Substitutions in a minibinder against a rubrerythrin diiron-binding domain-containing protein

The target was a rubrerythrin diiron-binding domain-containing protein from Pseudomonadota: MSNHRLQALKKALQLEHDGMAFYAASMNKSTSEIGRRMFDYLKKSEKGHIKRISEIYHSLEQSNDWPAPPAITEDMETERKSIFTDALNQITRQQKLDTDDLSALKQAAEFERKGEHFYSEQATSAQDPFEKAFYQQLALEEELHLRAIEDSILMLEDPQGFFAQYEKGTLAG

The starting design was a 75-residue minibinder: MSAREEFEARVEALRELMREFPDEGDIDALYSVFLEWLRDMYRELFPSEEDRRFAKEELEELAREVRELIEEIRR

The predicted pose of the binder on its target:
Amino acid sequence: MSNHRLQALKKALQLEHDGMAFYAASMNKSTSEIGRRMFDYLKKSEKGHIKRISEIYHSLEQSNDWPAPPAITEDMETERKSIFTDALNQITRQQKLDTDDLSALKQAAEFERKGEHFYSEQATSAQDPFEKAFYQQLALEEELHLRAIEDSILMLEDPQGFFAQYEKGTLAG
Amino acid sequence: MSAREEFEARVEALRELMREFPDEGDIDALYSVFLEWLRDMYRELFPSEEDRRFAKEELEELAREVRELIEEIRR
């Protein structure tokens, strides 16, 4: 037992709440359907994290045992890939994600970087295997969001560079 | 985004969480984290007396919503 665990979870809740609020505001300001879809997905992902963190926080207040993490499903990965693949295709055809969405995506990358870094640090310092696995899962999810956001930014700023990487990956795959 | 807009976005996110997770997680923990964030950021978010008055009214409304929800869960 340690106050450190509860303080780390409080910090996690703060980071996730900040991100959720930002994504909700970005979704409402976006004038493109695909921009709104991307920010809605990121908002919903932050909500899911908040639920998981809150459940653990409550559990630790009642006992000192870190609960076993739920299994990660392939459905979550498939949904993320579909939304961001659709976003990239939409950008290619319409070029509607302009400076407002680009600015919001750059800020989103900073939120995801900050979250990934925090969760990686918590995973590294955790001694309990369930606690370590929990933070490793969150760090991975934040990293996957960051990579998808960075691809969207690259497509907006350097589509020739993006298509070179996309074609290479397709041929290799 | 102005300080008022940042505060409003966080309040609205908390309201959404309370509506969707009334039986899961600890609403008190989420509210406590929000109040700690507010305390740390207070002067940056509400530099004027008018902004502080607005924030007080909004916080009182949020506190009522939290209390009502907790009472519903504990019945």
């Amino acid at each position: 037992m340690s106050n450190h665990r509860l303080q780390a979870l409080k910090k996690a809740l703060q980071l996730e709440h900040d991100g959720m609020a930002f994504y909700a505001a970005s979704m409402n300001k976006s004038t493109s359907e695909i921009g709104r879809r991307m920010f809605d997905y990121l908002k919903k992902s932050e909500k899911g994290h908040i639920k998981r963190i809150s459940e653990i926080y409550h559990s630790l207040e009642q006992s000192n045992d870190w609960p076993a993490p739920p299994a990660i499903t392939e459905d979550m990965e498939t949904e993320r890939k579909s939304i961001f693949t659709d976003a990239l295709n939409q950008i290619t055809r319409q070029q509607k994600l302009d400076t407002d969405d680009l600015s919001a995506l750059k800020q989103a990358a900073e939120f995801e970087r900050k979250g990934e870094h925090f969760y990686s640090e918590q995973a590294t310092s955790a001694q309990d295997p369930f606690e370590k696995a929990f933070y490793q899962q969150l760090a991975l999810e934040e990293e996957l969001h960051l990579r998808a956001i960075e691809d969207s930014i690259l497509m907006l700023e350097d589509p020739q560079g993006f298509f070179a990487q996309y074609e290479k990956g397709t041929l290799a795959g | 985004m102005s300080a008022r807009e940042e505060f409003e976005a966080r309040v609205e996110a908390l309201r959404e969480l309370m509506r969707e997770f009334p039986d899961e997680g600890d609403i008190d923990a989420l509210y406590s984290v929000f109040l700690e964030w507010l305390r740390d950021m207070y002067r940056e978010l509400f530099p004027s007396e008018e902004d502080r008055r607005f924030a007080k009214e909004e916080l009182e409304e949020l506190a009522r919503e939290v209390r009502e929800l907790i009472e519903e869960i504990r019945r």

Every structure and binding outcome described here came from computation rather than experiment.

In round 1, the binder was given F21->I and was predicted to bind the target less readily. F21, in the loop after the binder's first helix, had rested against target K47 and K51. The variant could not be placed on the target with confidence, so there were no new contacts to inspect. A beta-branched side chain may have suited this loop poorly. The starting design remained the parent.

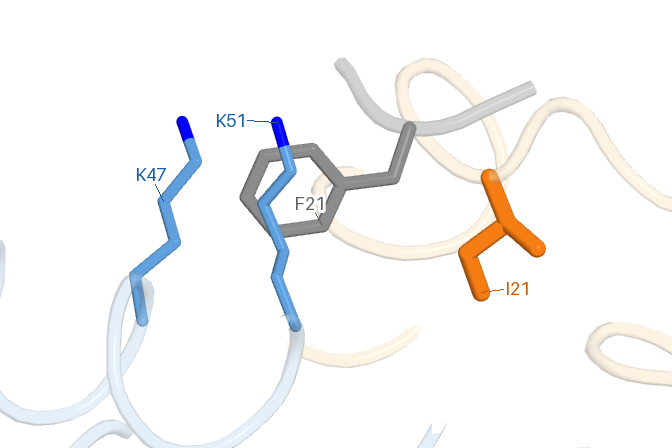
F21->I beside target K47 and K51, with the old side chain in gray, the new one in orange and target residues in blue. Here and below, any dashes link polar atoms that lie close in one sampled model; the description keeps to bonds found in a majority of the models.

Round 2 combined R10->L with S32->D, which rendered the binder less potent in the prediction. R10, on helix 1, had formed a salt bridge with target D18 and a backbone hydrogen bond to H17, while lying against H17 and A21. Binder S32, on helix 2, had only grazed target K10. No reliable complex emerged. Losing the arginine's charge pair was a plausible cause, but the two substitutions could not be separated.

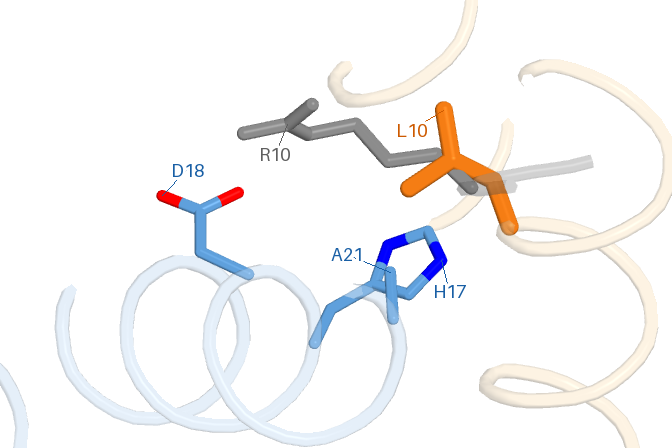
R10->L, overlaid on the parent's pose, with target H17, D18 and A21.

In round 3, the binder bearing E6->L and A29->F was modelled to engage the target far more tightly than the parent. Position 6, on helix 1, made no lasting contact with either side chain. On helix 2, A29 had reached only target Y57, whereas F29 lay against L13, S54, Y57 and H58. Binder M1 also picked up target F22. The ring probably filled space that alanine had left empty, although a contribution from L6 could not be excluded. Both substitutions were carried forward.

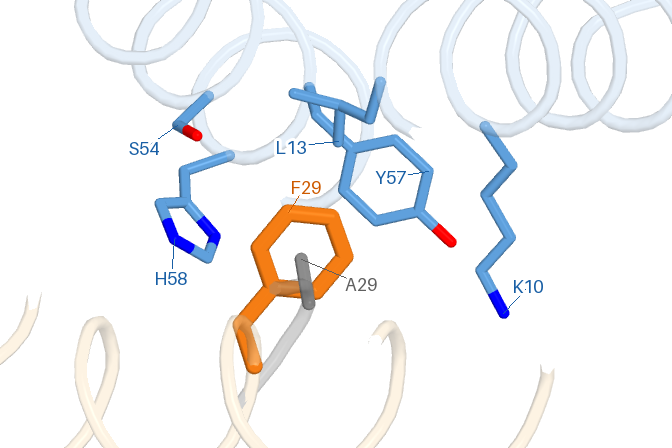
A29->F among target K10, L13, S54, Y57 and H58.

The A9->K substitution of round 4 greatly reduced predicted affinity. A9, on helix 1, had sat against target A21, and the lysine variant found no convincing placement. Two alanines in contact suggest a close approach between helices, with little room for a long, charged side chain.

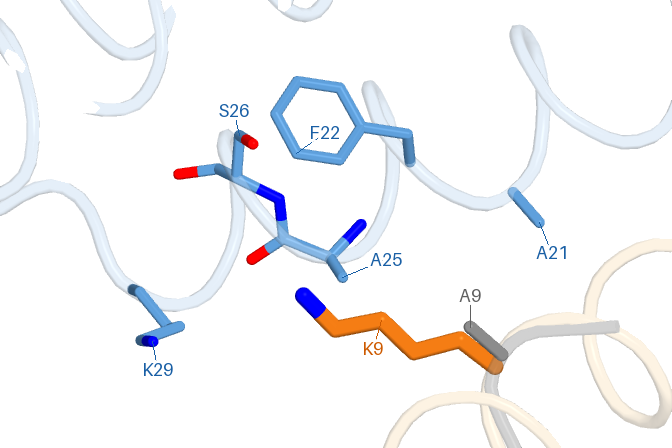
A9->K, overlaid on the parent's pose, with target A21, F22, A25, S26 and K29.

Predicted binding with D26->H held in round 5. This helix 2 position exchanged a hydrogen bond to target H58 for a hydrogen bond and packing with target S54, while binder F29 lost its contact with H58. The gains and losses seemed to cancel, and the parent kept D26.

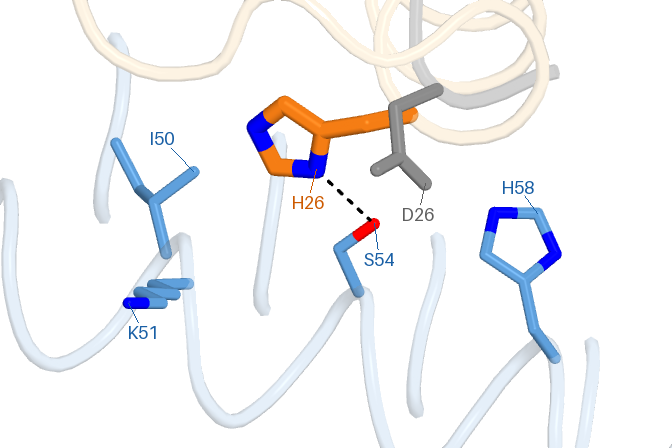
D26->H near target I50, K51, S54 and H58.

After F21->E and E36->Q in round 6, the binder was expected to hold the target about as tightly as the parent did. Loop residue 21 gave up its packing against target K51. On helix 2, residue 36 lost its salt bridge to target K10 and merely brushed Q14. Binder F29 gained target K10, and binder L17 lost target I50. Neither the ring at 21 nor the salt bridge appeared essential, so the earlier isoleucine result probably reflected more than a missing ring. Neither substitution was kept.

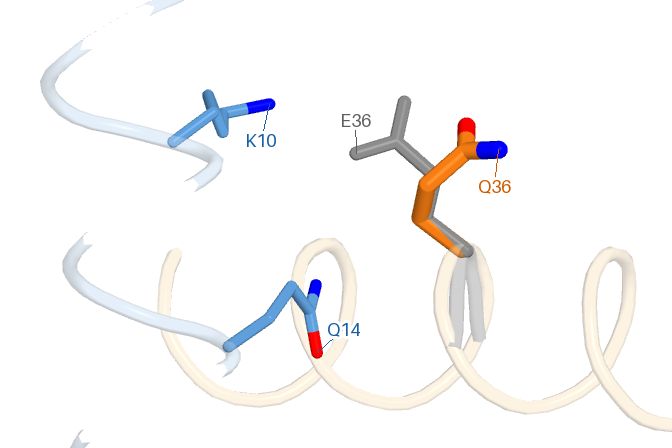
E36->Q with target K10 and Q14.

In round 7, the binder received R10->M and was computed to bind less readily. Methionine preserved the backbone hydrogen bond to target H17 and the packing against H17, D18 and A21, but lost arginine's salt bridge to D18 and hydrogen bond to Q14. New contacts from binder F34 to target H17 and binder W37 to target Q14 did not compensate. This pointed to the polar interactions at position 10, as the leucine variant had more ambiguously.

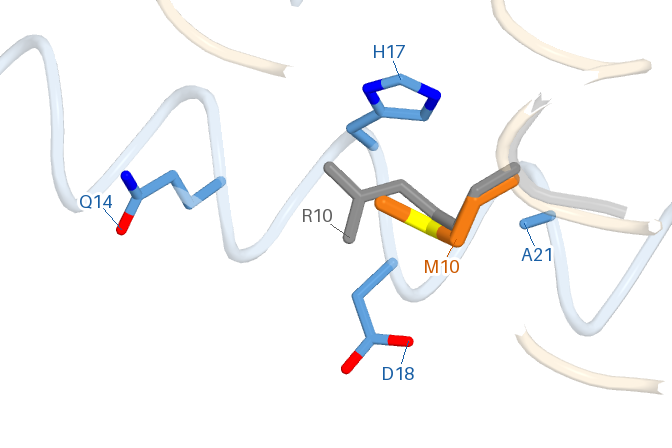
R10->M facing target Q14, H17, D18 and A21.

Round 8 paired R10->K with G25->Y, rendering the modelled binder more potent. Lysine lost the hydrogen bond to target Q14 but kept arginine's other contacts, including the D18 salt bridge. On helix 2, G25 had scarcely reached target H58, whereas tyrosine packed against it and hydrogen-bonded to target E61. Binder W37 also gained target Q14. Neither substitution could be credited alone, but the contrast with methionine suggested that positive charge was the feature to preserve at position 10. This design became the parent.

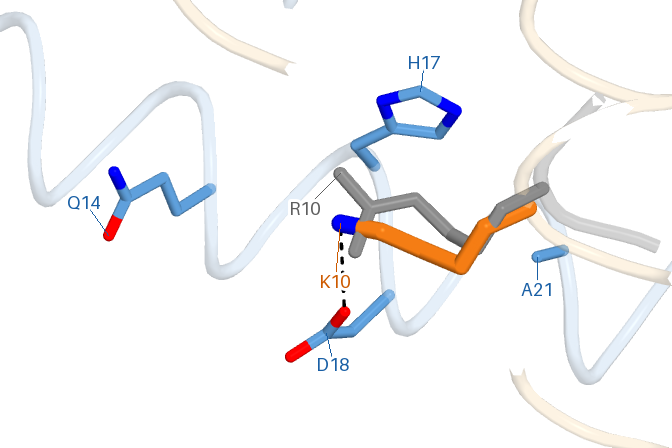
R10->K facing target Q14, H17, D18 and A21.

The round 9 binder, bearing E16->V and L17->Y on helix 1, was predicted to engage the target far less tightly than the parent. E16 had made salt bridges to target K43 and K47 and touched M20, while binder L17 had nestled among target M20, K47 and I50. The variant gave no trustworthy pose. Valine could not pair with the lysines, and tyrosine may have been too large for the leucine's site, so either could have been responsible.

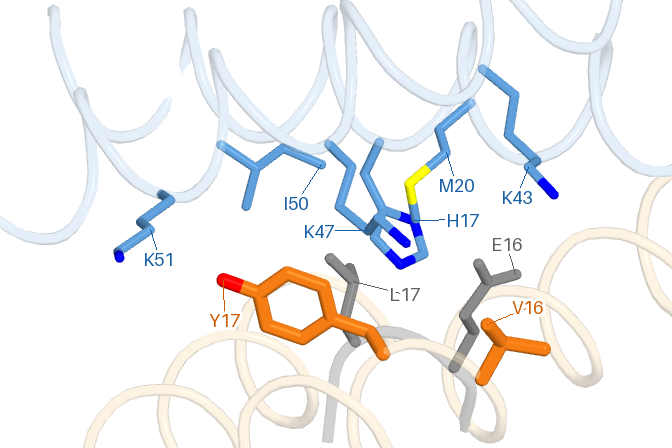
L17->Y and E16->V with target H17, M20, K43, K47, I50 and K51.

In round 10, the E16->W and V33->F substitutions sharply reduced computed affinity. Tryptophan spread across target M20, K43, K44 and K47 but forfeited both salt bridges. On helix 2, F33 reached target K10 and Q14 as well as L13, which valine had already touched. Binder F21 gained target K47, but binder K10, A13 and L14 lost packing against target D18, M20 and H17, respectively. The bulkier side chains may have levered helix 1 out of position.

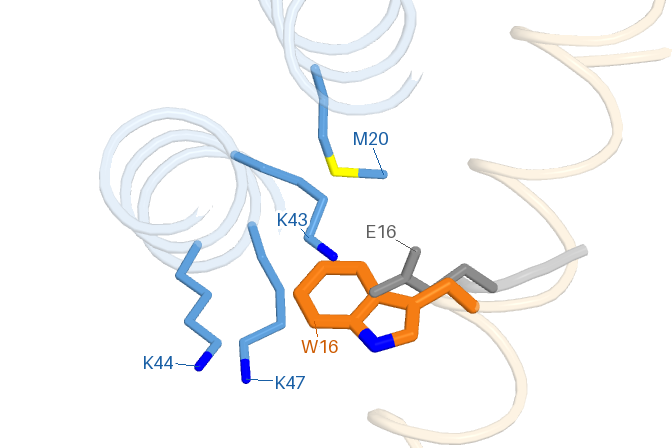
E16->W against target M20, K43, K44 and K47.

Round 11 tested V33->F alone, and predicted binding worsened. The ring again touched target K10, L13 and Q14, and binder L14 again lost target H17, suggesting that extra bulk here disturbed the fit nearby. The drop was smaller than with the pair, which implied that E16->W had added a cost of its own.

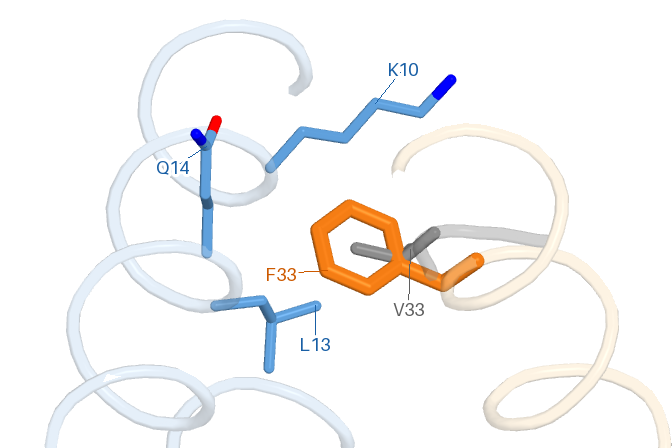
V33->F against target K10, L13 and Q14.

After Y25->Q in round 12, the binder was predicted to hold the target more tightly than the parent did. Glutamine gave up the hydrogen bond to target E61 but stayed against H58 and formed two hydrogen bonds with it, one involving the backbone. Binder D26 gained a hydrogen bond to target S54 and binder V33 reached target K10, although binder E16 lost its packing against target K47. The smaller amide seemed to let this end of helix 2 settle more closely. Q25 was carried forward.

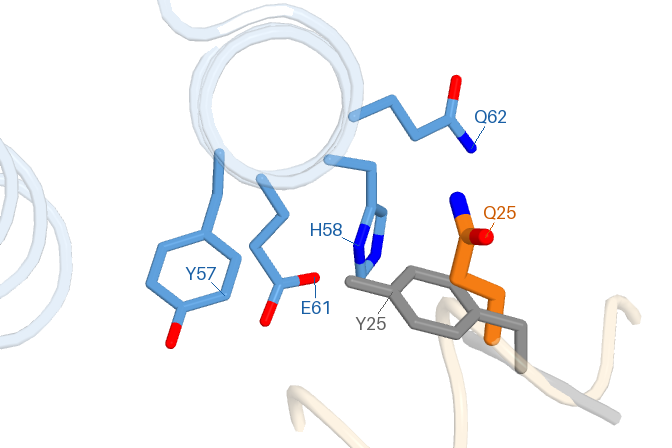
Y25->Q near target Y57, H58, E61 and Q62.

Given Q25->Y and D40->R in round 13, the binder was expected to bind less readily. Tyrosine hydrogen-bonded to target H58 and E61 but lacked the backbone bond. Further along helix 2, R40 made a hydrogen bond to target Q14, where aspartate had had no stable partner. Binder V33 gained a backbone bond to Q14 and binder E16 regained packing against target K47, but binder D26 lost target S54, and binder E20 and L30 lost packing against target K47 and L13. The result agreed with a preference for glutamine at 25, leaving the arginine's own effect unresolved.

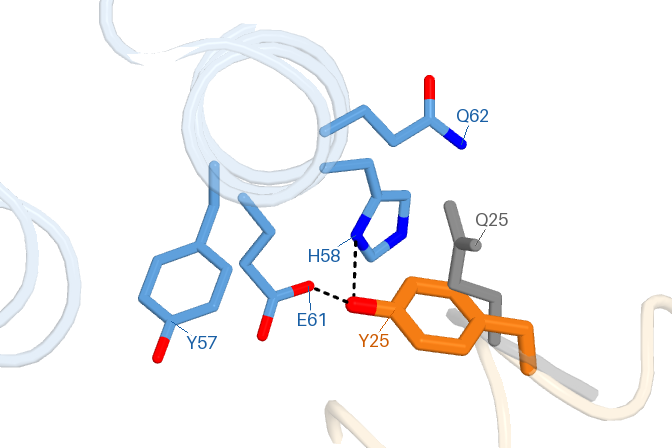
Q25->Y near target Y57, H58, E61 and Q62.

In round 14, D26->E and L59->I left the binder neither more nor less potent in the model. Glutamate kept the hydrogen bonds to target S54 and H58 but lost the salt bridge to K51. Position 59, on helix 3, made no consistent contact before or after. As with histidine, position 26 appeared to tolerate another polar side chain. The parent was unchanged.

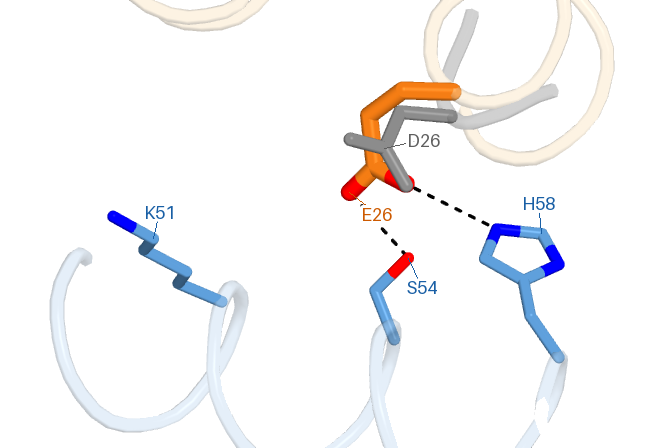
D26->E with target K51, S54 and H58.

The binder bearing A13->L in round 15 was computed to engage the target far less tightly than the parent. A13, on helix 1, had fitted against target M20 and A21. Leucine added target A24, and binder F29 picked up target I53. However, binder K10 lost packing against target D18 and A21, and binder E16 lost target M20. The larger side chain probably acted as a wedge, gaining contact at its neighbours' expense.

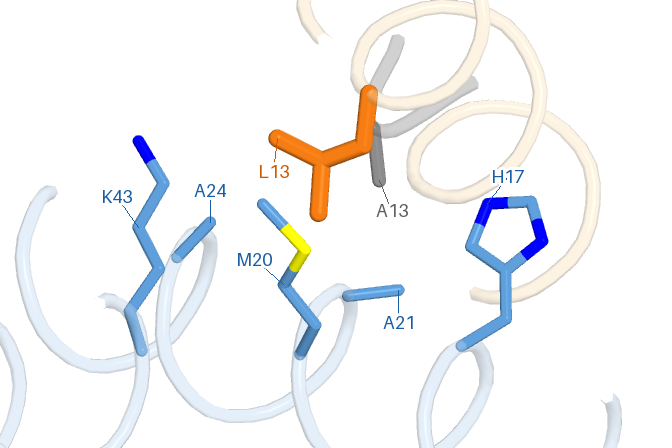
A13->L among target H17, M20, A21, A24 and K43.

The A9->G and W37->Q substitutions of round 16 greatly reduced predicted affinity. Without its methyl group, position 9 hardly met target A21. On helix 2, Q37 kept tryptophan's contact with target Q14 and added hydrogen bonds to that residue's backbone and to H17 and D18. Packing shifted widely: binder M1, E16 and F34 gained contacts, while binder L14, L30 and V33 lost target H17, L13 and Q14. Glycine may have loosened helix 1, or the new polar bonds may have been poor compensation for tryptophan's bulk; the contacts did not settle which.

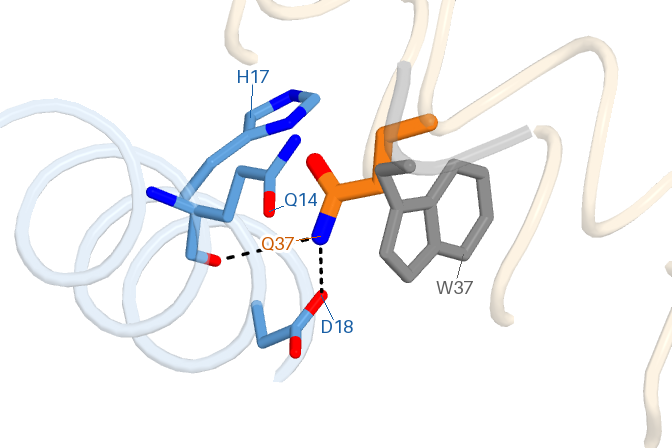
W37->Q with target Q14, H17 and D18.

In round 17, modelled binding with E12->D and F54->L held. Neither position, on helices 1 and 3 respectively, made a persistent target contact before or after, which fitted the neutral result. Neither substitution was kept.

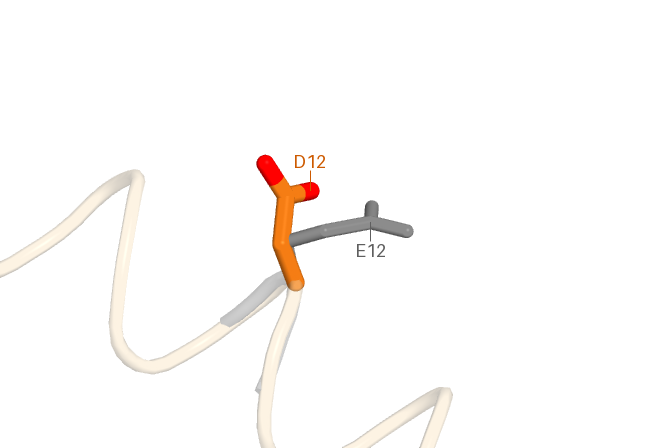
E12->D, with no target residue close enough to be drawn.

The best design overall was the one from round 12, which was predicted to bind far better than the start and differed from it by E6->L, R10->K, G25->Q and A29->F: MSARELFEAKVEALRELMREFPDEQDIDFLYSVFLEWLRDMYRELFPSEEDRRFAKEELEELAREVRELIEEIRR

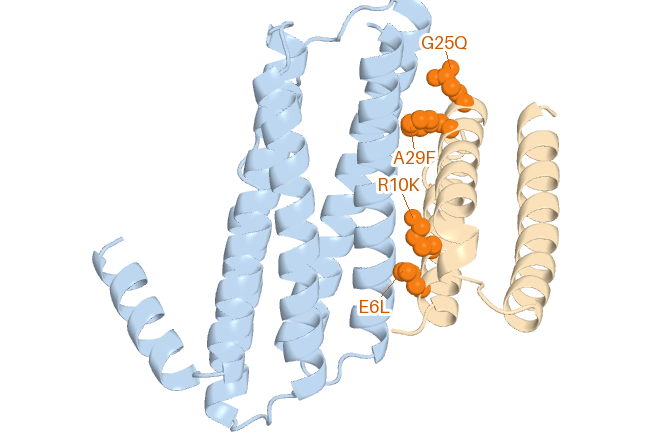
The whole final complex, with the target in pale blue, the binder in pale orange and side chains that differ from the start as orange spheres.

The predictions favored a binder that laid two helices closely against this target. On helix 1, they favored alanines at 9 and 13 facing the target's M20 and A21 patch, a positive side chain at 10 to pair with target D18, and glutamate at 16 for target K43 and K47. Leucine at 17 fitted among target M20, K47 and I50, although it was never changed alone. On helix 2, they favored glutamine at 25 to hydrogen-bond with target H58, a compact valine at 33, and phenylalanine at 29 against target L13, S54, Y57 and H58, with the caveat that F29 arrived together with L6. W37, against target Q14, was also retained, though its own contribution was not isolated.

Position 26 accepted each polar residue tried, and the contacts at 21 and 36 could be given up together, although isoleucine at 21 was disfavored. The changes to avoid, on these predictions, were added bulk at 9, 13 or 33 and loss of the charges at 10 or 16. A side chain that touched more of the target often brought no predicted benefit when helix 1 lost its close packing in return.